The target is a RidA family protein from Actinoplanes, and the sequence shown may be just one domain of it.

Target sequence: MIEKFNPATVHEPPGYSHVTISSAGRLAHLAGQCPLDLDGKVVGEPGDFDAQTDQVIANCLAVLAAAGAEPGDVVRSVIYVVSSETAVLASVWDRLNASPLAPAFGTASTLLGVAALGFGGQLVEIDLTAALA

The binder is an antibody Fv, starting from this design: VH: EVQLVESGGGLVQPGGSLRLSCAASGFTISDYDMNWVRQAPGKGLEWVANIYAIADITYYVDSVRGRFTISRDNAKNSLYLQMNSLRAEDTAVYYCARGLYNIKKLLLRGFDYWGQGTLVTVSS VL: DIQMTQSPSTLSASVGDRVTITCRASQSINGFLAWYQQKPRKAPKLLIYKANTLESGVPSRFSGSGSGTEFTLTISSLQPDDFATYYCQQYYRSPYTFGGGTKVEIK

The predicted pose of the binder on its target:
């Protein structure tokens, strides 16, 4: 159902795949998941990347499950981090890859720093696409 | 000391029901993903079901979906498997296993602690 | 489902031998692979996770390697305590399937 590969003609990616191919007839396109609790409030103290990353992980897992998917069904991920510091981006990436969501980041993935996200104080957002059976 | 103790196995007729319990000690069950794994006599290991620490999300192997329900009771620090519509092929030793994820350690790993198992025999 | 093909199903070896067990996944599992040891009438014991990370308390003669679809467990110098059945398991997506097992027997 999902094929992943890294051509020998490009560098080895650190944990993701250069290409993901799915033969799924149905795709689940998740909205960008934000670090909001059920009351719609950004979690954690201001600047708390870890608390926000953990909430985004939980929200991604819940929305994937509701769509009838799991992290291993993800074919594309985009990770947005409010920072210009590559060490901060790496810390978010490492935390994601240590979590139950980790299989989602073995796919075609983009990690980028951005100037701001849509909610006040928001530091992290994750956009996932999953292949359904 | 981490311990997992399964109970509730026994002999049951096809179509019957059993409820397995797994009492956890030495750790807080709500901090971990938890699993049931079974092993038919003389056979290999088969993963059956899990429940995530995050949001109590559950997954099942296809052969038990709709018949088995995994759950936990955090106040009793216990994991359960409700098994309905039992079939002969459900005969196995059932293990309770901790893993993959600990919400406080930030690390996916395999099933790091297992109980000693409880035997379920489904026979006429 | 992701099929895990484990080989050999049985091997005979002597104390001191280097032992290699292979596990092949039917699709990429990105290194989400664990190895377990099981002795008769006992629960499995975790040896290795993430394909190559040794679990705490496991002797350093055990090692794992591989990524994607091909994985190996190596015992560098077999000890009497190592005669057991070994299983690989993928945990990339459910069902978290096990290999068929490799029984390591004394020669």
């Amino acid at each position: 159902m999902i094929e992943k590969f890294n051509p020998a003609t490009v560098h080895e990616p650190p944990g993701y795949s250069h290409v993901t191919i799915s033969s799924a007839g149905r795709l689940a396109h998740l909205a960008g998941q934000c670090p909001l609790d059920l009351d719609g409030k950004v979690v954690g103290e201001p600047g708390d990347f870890d608390a926000q990353t953990d909430q985004v992980i939980a929200n991604c897992l819940a929305v994937l499950a509701a769509a009838g998917a799991e992290p291993g069904d993800v074919v594309r991920s985009v990770i947005y981090v409010v920072s210009s510091e590559t060490a901060v981006l790496a810390s978010v990436w490492d935390r994601l890859n240590a979590s139950p969501l980790a299989p989602a980041f073995g796919t075609a993935s983009t990690l980028l720093g951005v100037a701001a996200l849509g909610f006040g104080g928001q530091l992290v957002e994750i956009d996932l696409t999953a292949a359904l059976a | 000391e981490v311990q997992l103790v399964e109970s509730g196995g026994g002999l049951v007729q096809p179509g019957g029901s059993l409820r397995l319990s797994c009492a956890a000690s030495g750790f807080t069950i709500s901090d971990y993903d938890m699993n049931w794994v079974r092993q038919a006599p003389g056979k290999g290991l088969e993963w059956v079901a899990n429940i995530y620490a995050i949001a109590d999300i559950t997954y099942y192997v296809d052969s038990v979906r709709g018949r088995f329900t995994i759950s936990r009771d955090n106040a009793k620090n216990s994991l359960y498997l409700q098994m309905n519509s039992l079939r002969a092929e459900d005969t196995a030793v059932y293990y309770c296993a901790r893993g993959l994820y600990n919400i406080k350690k930030l690390l996916l790993r395999g099933f790091d602690y297992w109980g000693q198992g409880t035997l379920v025999t489904v026979s006429s | 489902d992701i099929q895990m093909t484990q080989s050999p199903s049985t091997l005979s070896a002597s104390v001191g031998d280097r032992v290699t067990i292979t596990c092949r996944a039917s699709q990429s599992i990105n290194g989400f692979l664990a190895w377990y040891q099981q002795k008769p009438r006992k629960a499995p014991k975790l040896l290795i996770y993430k394909a190559n990370t040794l679990e705490s308390g496991v002797p350093s003669r055990f090692s794992g390697s591989g990524s994607g679809t091909e994985f190996t467990l190596t015992i560098s110098s077999l000890q009497p305590d190592d005669f057991a059945t070994y299983y690989c398991q993928q945990y990339y997506r459910s069902p978290y399937t096990f290999g068929g097992g490799t029984k390591v027997e004394i020669k």

The site spans a helical face around A58, L61 and A65, a charged stretch from E70 to D73, the segment from R95 to G106, and the strand residue K4. Binder residues carry the prefix HC (heavy chain) or LC (light chain), while unprefixed residues are the target's. Numbering is sequential along each chain, not Kabat.

All structures and binding effects here are computed, and none has been tested experimentally. Each mutant is compared with the parent, the best design up to that point.

## Mutant 1

The substitutions are HC Y101->N / LC S94->K. The tyrosine, in CDR-H3, lies against A98, S99 and P100, and the serine, in CDR-L3, hydrogen-bonds to E70 through both backbone and side chain.

The pair appears to impair predicted binding severely. No reliable complex emerges, so new contacts cannot be read. Losing the ring, the serine hydroxyl or both may be responsible.

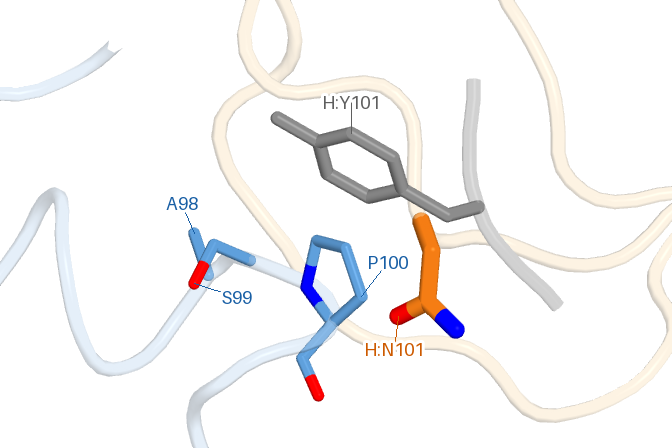
HC Y101->N beside A98, S99 and P100, with the old side chain gray, the new one orange and the target blue. Only one of the repeated predictions is pictured each time, with dashes for its possible hydrogen bonds; some don't hold up in repeat predictions, and the text doesn't count them.

## Mutant 2

In LC N30->G / LC Y92->I / LC R93->L, three polar residues change. The asparagine hydrogen-bonds to K4 and the G106 backbone, the tyrosine to K4 and the P103 backbone, and the arginine forms a salt bridge with D73.

Computationally, this mutant binds far less favorably than the parent. Its placement is uncertain, plausibly because none of the new side chains can make those polar bonds.

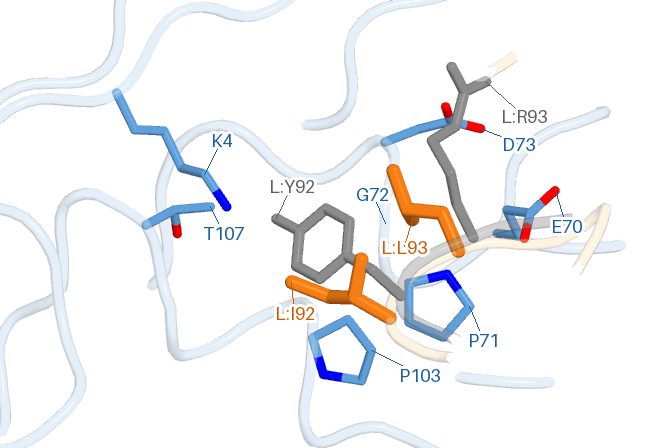
LC Y92->I / LC R93->L, overlaid on the parent's pose, near K4, E70, G72, D73 and P103.

## Mutant 3

HC Y101->F / HC L107->M / LC R93->F alters the ring over A98 to P100, a leucine that grazes A98, and the arginine paired with D73.

If these are introduced, binding is predicted to weaken sharply, and no dependable pose is found. The heavy-chain changes are chemically mild, which makes the lost salt bridge a reasonable, though unisolated, suspect.

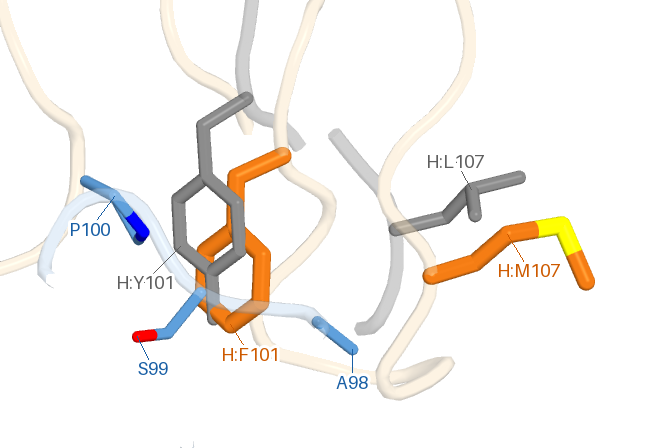
HC Y101->F / HC L107->M next to A98, S99 and P100.

## Mutant 4

Next is HC L108->I / LC S94->I. The leucine rests on A98 and S99, with a backbone hydrogen bond to A98, and the serine bonds twice to E70.

With this mutant, binding is expected to decrease. HC I108 keeps the packing but loses the backbone bond, while LC I94 lies against E70 with only its backbone bonded. The bond from LC N30 to K4 also disappears. Thinner hydrogen bonding probably explains the decline.

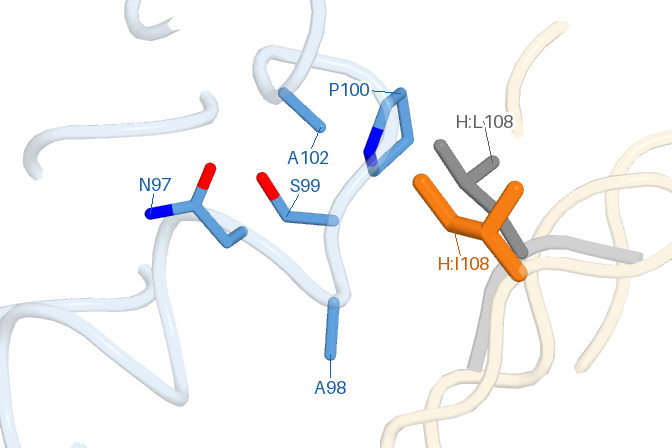
HC L108->I beside A98, S99 and their neighbors.

## Mutant 5

HC I103->G / HC L106->G / LC N30->D changes an isoleucine with no stable contact, a leucine resting on R95, and the CDR-L1 asparagine bonded to K4 and G106.

The combination appears to improve modeled binding, and it becomes the parent. LC D30 forms a salt bridge with K4, while the glycines only brush the target. The charge pair may outweigh the hydrogen bonds lost to G106, A98 and P103, although the glycines could also help by letting CDR-H3 relax.

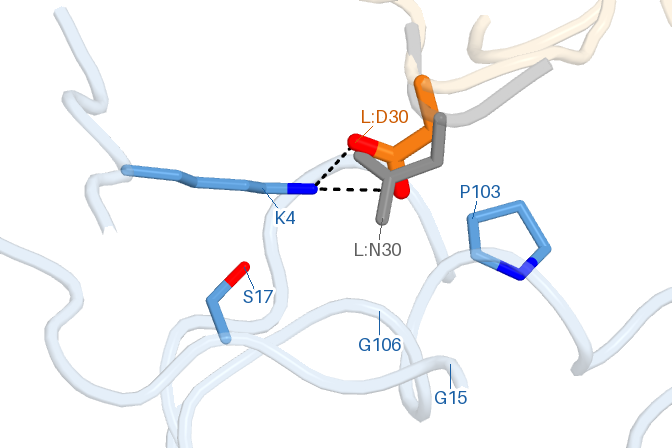
LC N30->D near K4, P103 and G106.

## Mutant 6

HC N102->T / LC S94->G replaces an asparagine that touches P100 in this parent, and the serine at E70.

In the calculations, this mutant binds less favorably than the parent. HC T102 makes no lasting contact, and LC G94 retains only the backbone bond to E70. Each substitution gives up an interaction without adding one, so both may contribute.

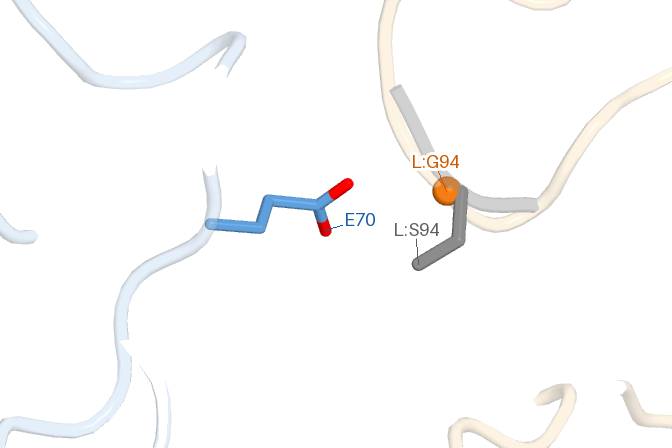
LC S94->G at E70.

## Mutant 7

In HC R109->P / LC S94->T, the arginine has no consistent target contact, and the serine is again the partner of E70.

If both are introduced, binding is predicted to improve, and they are carried forward. LC T94 keeps both hydrogen bonds and also packs against E70, as suits a side chain with a hydroxyl and a methyl. HC P109 makes no steady contact but might stiffen its loop, so threonine cannot take sole credit.

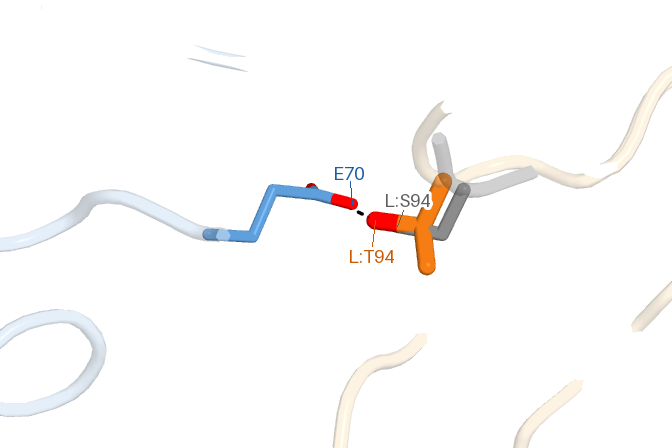
LC S94->T at E70.

## Mutant 8

HC L108->I / LC Y92->K changes the leucine on A98 and S99, and the tyrosine that bonds to K4 while covering G72 and P103.

Binding is expected to fall far below the parent's. HC I108 shifts to N97 and A98. LC K92 still touches G72 but leaves P103 and puts a positive charge near K4, where repulsion likely replaces the hydrogen bond.

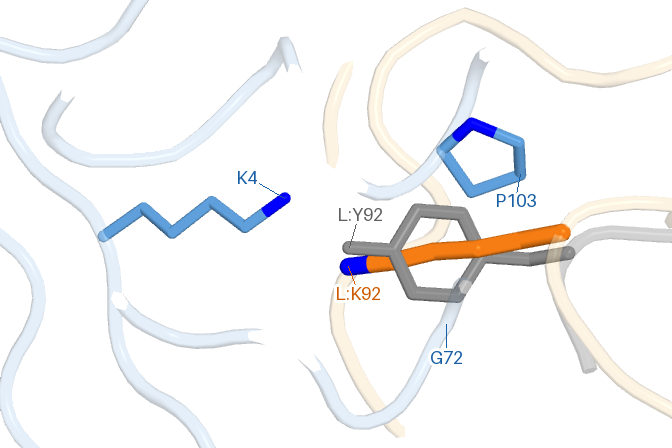
LC Y92->K among K4, G72 and P103.

## Mutant 9

LC R93->K / LC T94->R alters the arginine bridging to D73 and the threonine bonded to E70.

The pair appears to impair predicted binding. Yet LC K93 keeps the D73 salt bridge, and LC R94 gains one with E70 in place of the hydroxyl's bond. Across the interface, HC Y101 loses its contacts with A98 to P100. The longer side chain may displace the binder, costing more than the added charge pair returns.

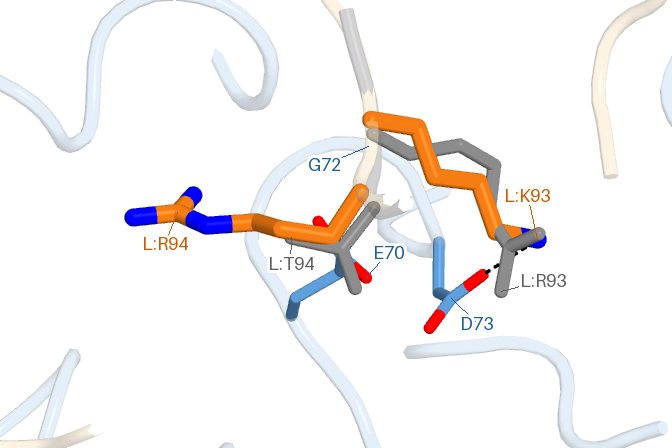
LC R93->K / LC T94->R facing E70, G72 and D73.

## Mutant 10

LC Y92->W / LC R93->L replaces the hydrogen-bond partner of K4 and the salt-bridge partner of D73.

Computationally, the mutant binds much less favorably than the parent. LC W92 lies against K4, G72 and P103, and LC L93 against E70 and G72, but both polar interactions are gone. Nonpolar contact seems a poor substitute beside these charged residues.

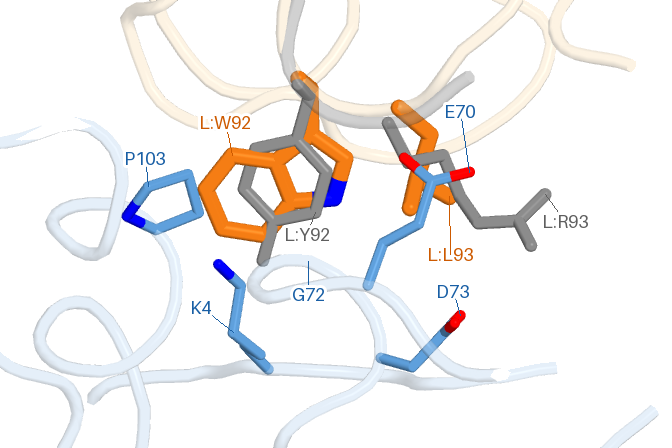
LC Y92->W / LC R93->L with K4, E70, G72, D73 and P103.

## Mutant 11

HC Y52->W / HC Y59->I / LC D30->M changes two CDR-H2 tyrosines and the aspartate paired with K4. The first tyrosine sits on L61 and P100, and the second touches E70 and bonds to the A69 backbone.

If these are introduced, binding is predicted to weaken greatly. The model cannot settle on a pose. Two polar anchors are removed and a ring is enlarged, and their effects cannot be separated.

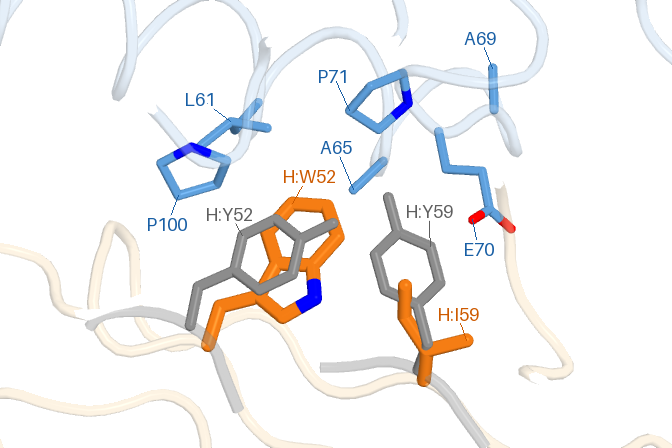
HC Y52->W / HC Y59->I near L61, A69, E70 and P100.

## Mutant 12

LC F32->K / LC Y92->R replaces the two rings on P103. The phenylalanine also touches A102, and the tyrosine contacts G72 and K4.

Binding is expected to drop steeply from the parent's level. LC K32 finds no stable partner. LC R92 bonds to the G72 backbone but brings positive charge near K4, and several heavy-chain contacts are lost. Uncovering P103 and repelling K4 are the likely costs.

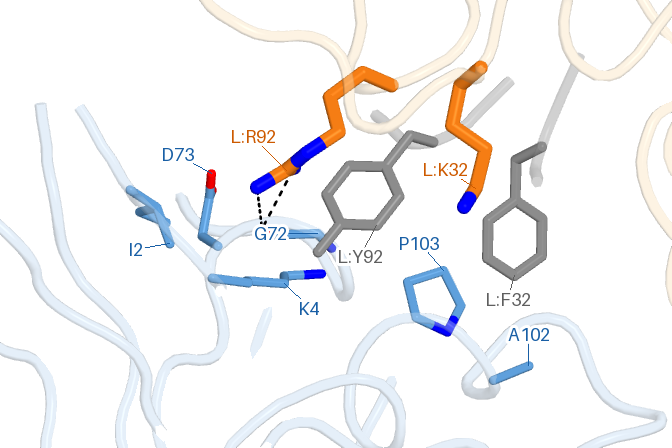
LC F32->K / LC Y92->R around K4, G72, A102 and P103.

## Mutant 13

HC Y101->L / LC F32->M / LC R93->N changes the ring on A98 to P100, the ring on A102 and P103, and the arginine at D73.

The set appears to impair modeled binding. HC L101 only skims A98, LC M32 keeps P103 alone, and LC N93 offers D73 a neutral hydrogen bond. Each is probably a weaker version of the interaction it replaces.

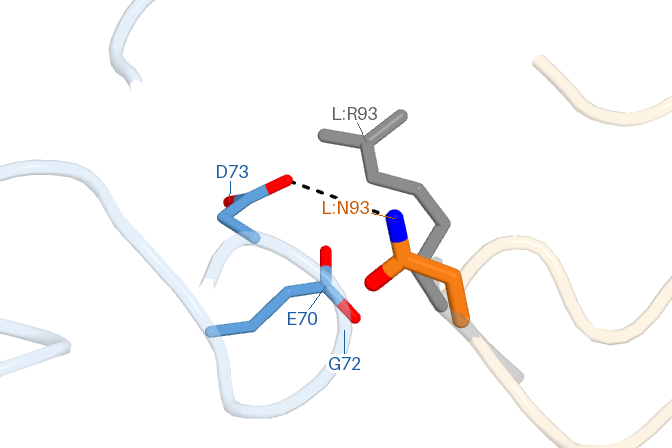
LC R93->N beside E70, G72 and D73.

## Mutant 14

In HC I57->L / HC Y101->G / LC T94->V, the isoleucine lies on L61, A62 and A65, the tyrosine covers A98 to P100, and the threonine bonds to E70.

By calculation, this mutant binds far less favorably than the parent, with no trustworthy pose. Glycine removes a whole ring and valine lacks threonine's hydroxyl, so either could dominate. The leucine's share is unknown.

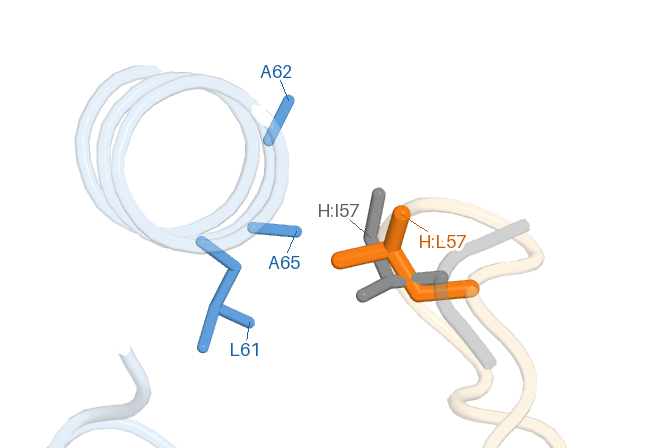
HC I57->L against L61, A62 and A65.

## Mutant 15

HC N102->F / HC L108->V changes an asparagine that now lacks a steady contact, and the leucine on A98 and S99.

If both are introduced, binding is predicted to improve, and this mutant becomes the parent. HC F102 reaches D54, I57, S99 and P100, while HC V108 keeps only A98. HC L100 picks up S99 and P100 as HC Y101 loses its contacts. The new ring plausibly fills space beside the helix, and the smaller valine may ease the loop's rearrangement.

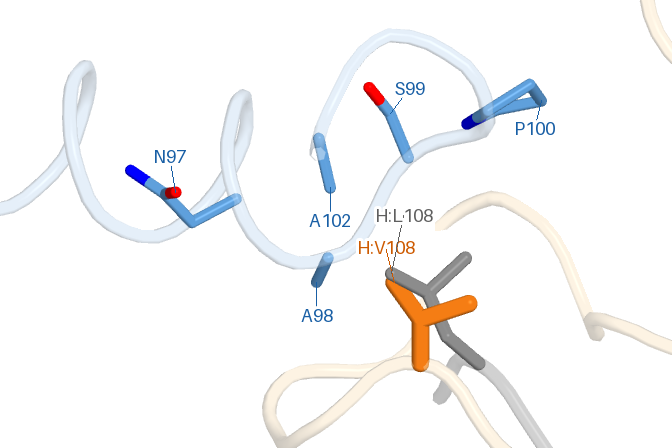
HC L108->V beside A98, S99 and their neighbors.

## Mutant 16

HC Y52->W / HC I57->V / HC L100->M alters the tyrosine on L61 and P100, the isoleucine on L61, A62 and A65, and the leucine on S99 and P100.

Binding is expected to decrease greatly. HC W52 trades P100 for P71, HC V57 touches only A65, and HC M100 only P100. HC F102 also loses D54 and I57. The altered shapes seem to spoil the heavy chain's fit along the helix.

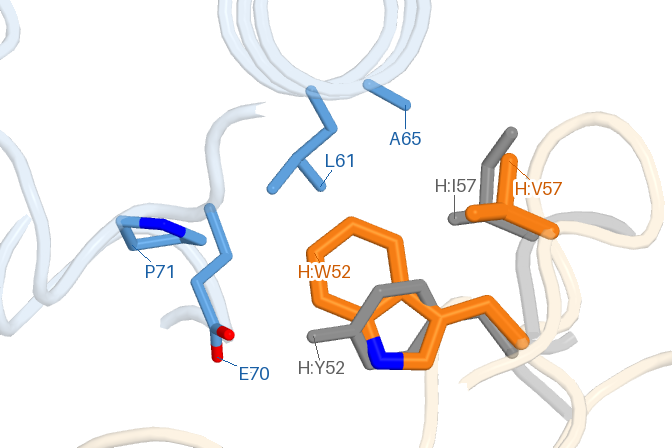
HC Y52->W / HC I57->V near L61, A65, E70 and P71, with the parent overlaid on the mutant's pose.

## What the target asks of a binder

The best design is mutant 15, carrying HC N102->F / HC I103->G / HC L106->G / HC L108->V / HC R109->P / LC N30->D / LC S94->T. It is predicted to bind far better than the starting design, with a confidently modeled interface.

Final sequence: VH: EVQLVESGGGLVQPGGSLRLSCAASGFTISDYDMNWVRQAPGKGLEWVANIYAIADITYYVDSVRGRFTISRDNAKNSLYLQMNSLRAEDTAVYYCARGLYFGKKGLVPGFDYWGQGTLVTVSS VL: DIQMTQSPSTLSASVGDRVTITCRASQSIDGFLAWYQQKPRKAPKLLIYKANTLESGVPSRFSGSGSGTEFTLTISSLQPDDFATYYCQQYYRTPYTFGGGTKVEIK

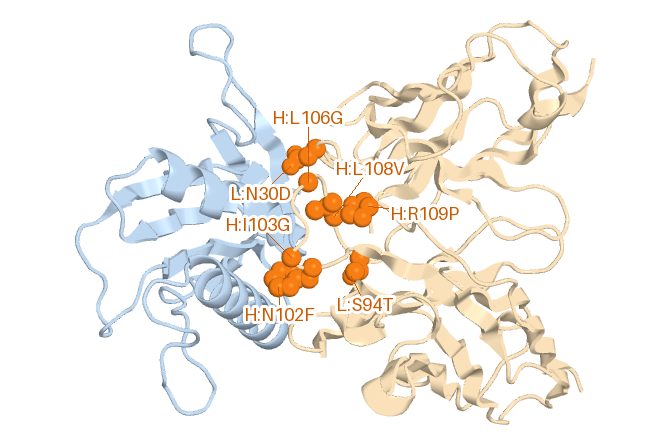
The whole final complex, with the target pale blue, the binder pale orange and side chains that differ from the start as orange spheres.

Since substitutions came in groups, preferences at single positions are inferences. On the light chain, the predictions favor matched polar chemistry: aspartate at LC 30 for K4, arginine at LC 93 for D73 and E70, and a small hydroxyl side chain at LC 94 for E70. LC Y92 supplies both a hydrogen bond to K4 and a ring that covers P103 alongside LC F32.

On the heavy chain, they favor close nonpolar packing: HC Y52, HC I54 and HC I57 along the helix from A58 to A65, and HC L100, HC F102 and HC V108 around A98 to P100. HC Y59 adds a bond to the A69 backbone. Tyrosine is also worth keeping at HC 101, since every mutant replacing it fares worse, even though it loses its contacts in the final model.

The predictions disfavor positive charge at LC 92 beside K4, tryptophan at HC 52, loss of the hydroxyl at LC 94, and nonpolar replacements for the side chains that bond to K4, E70 and D73.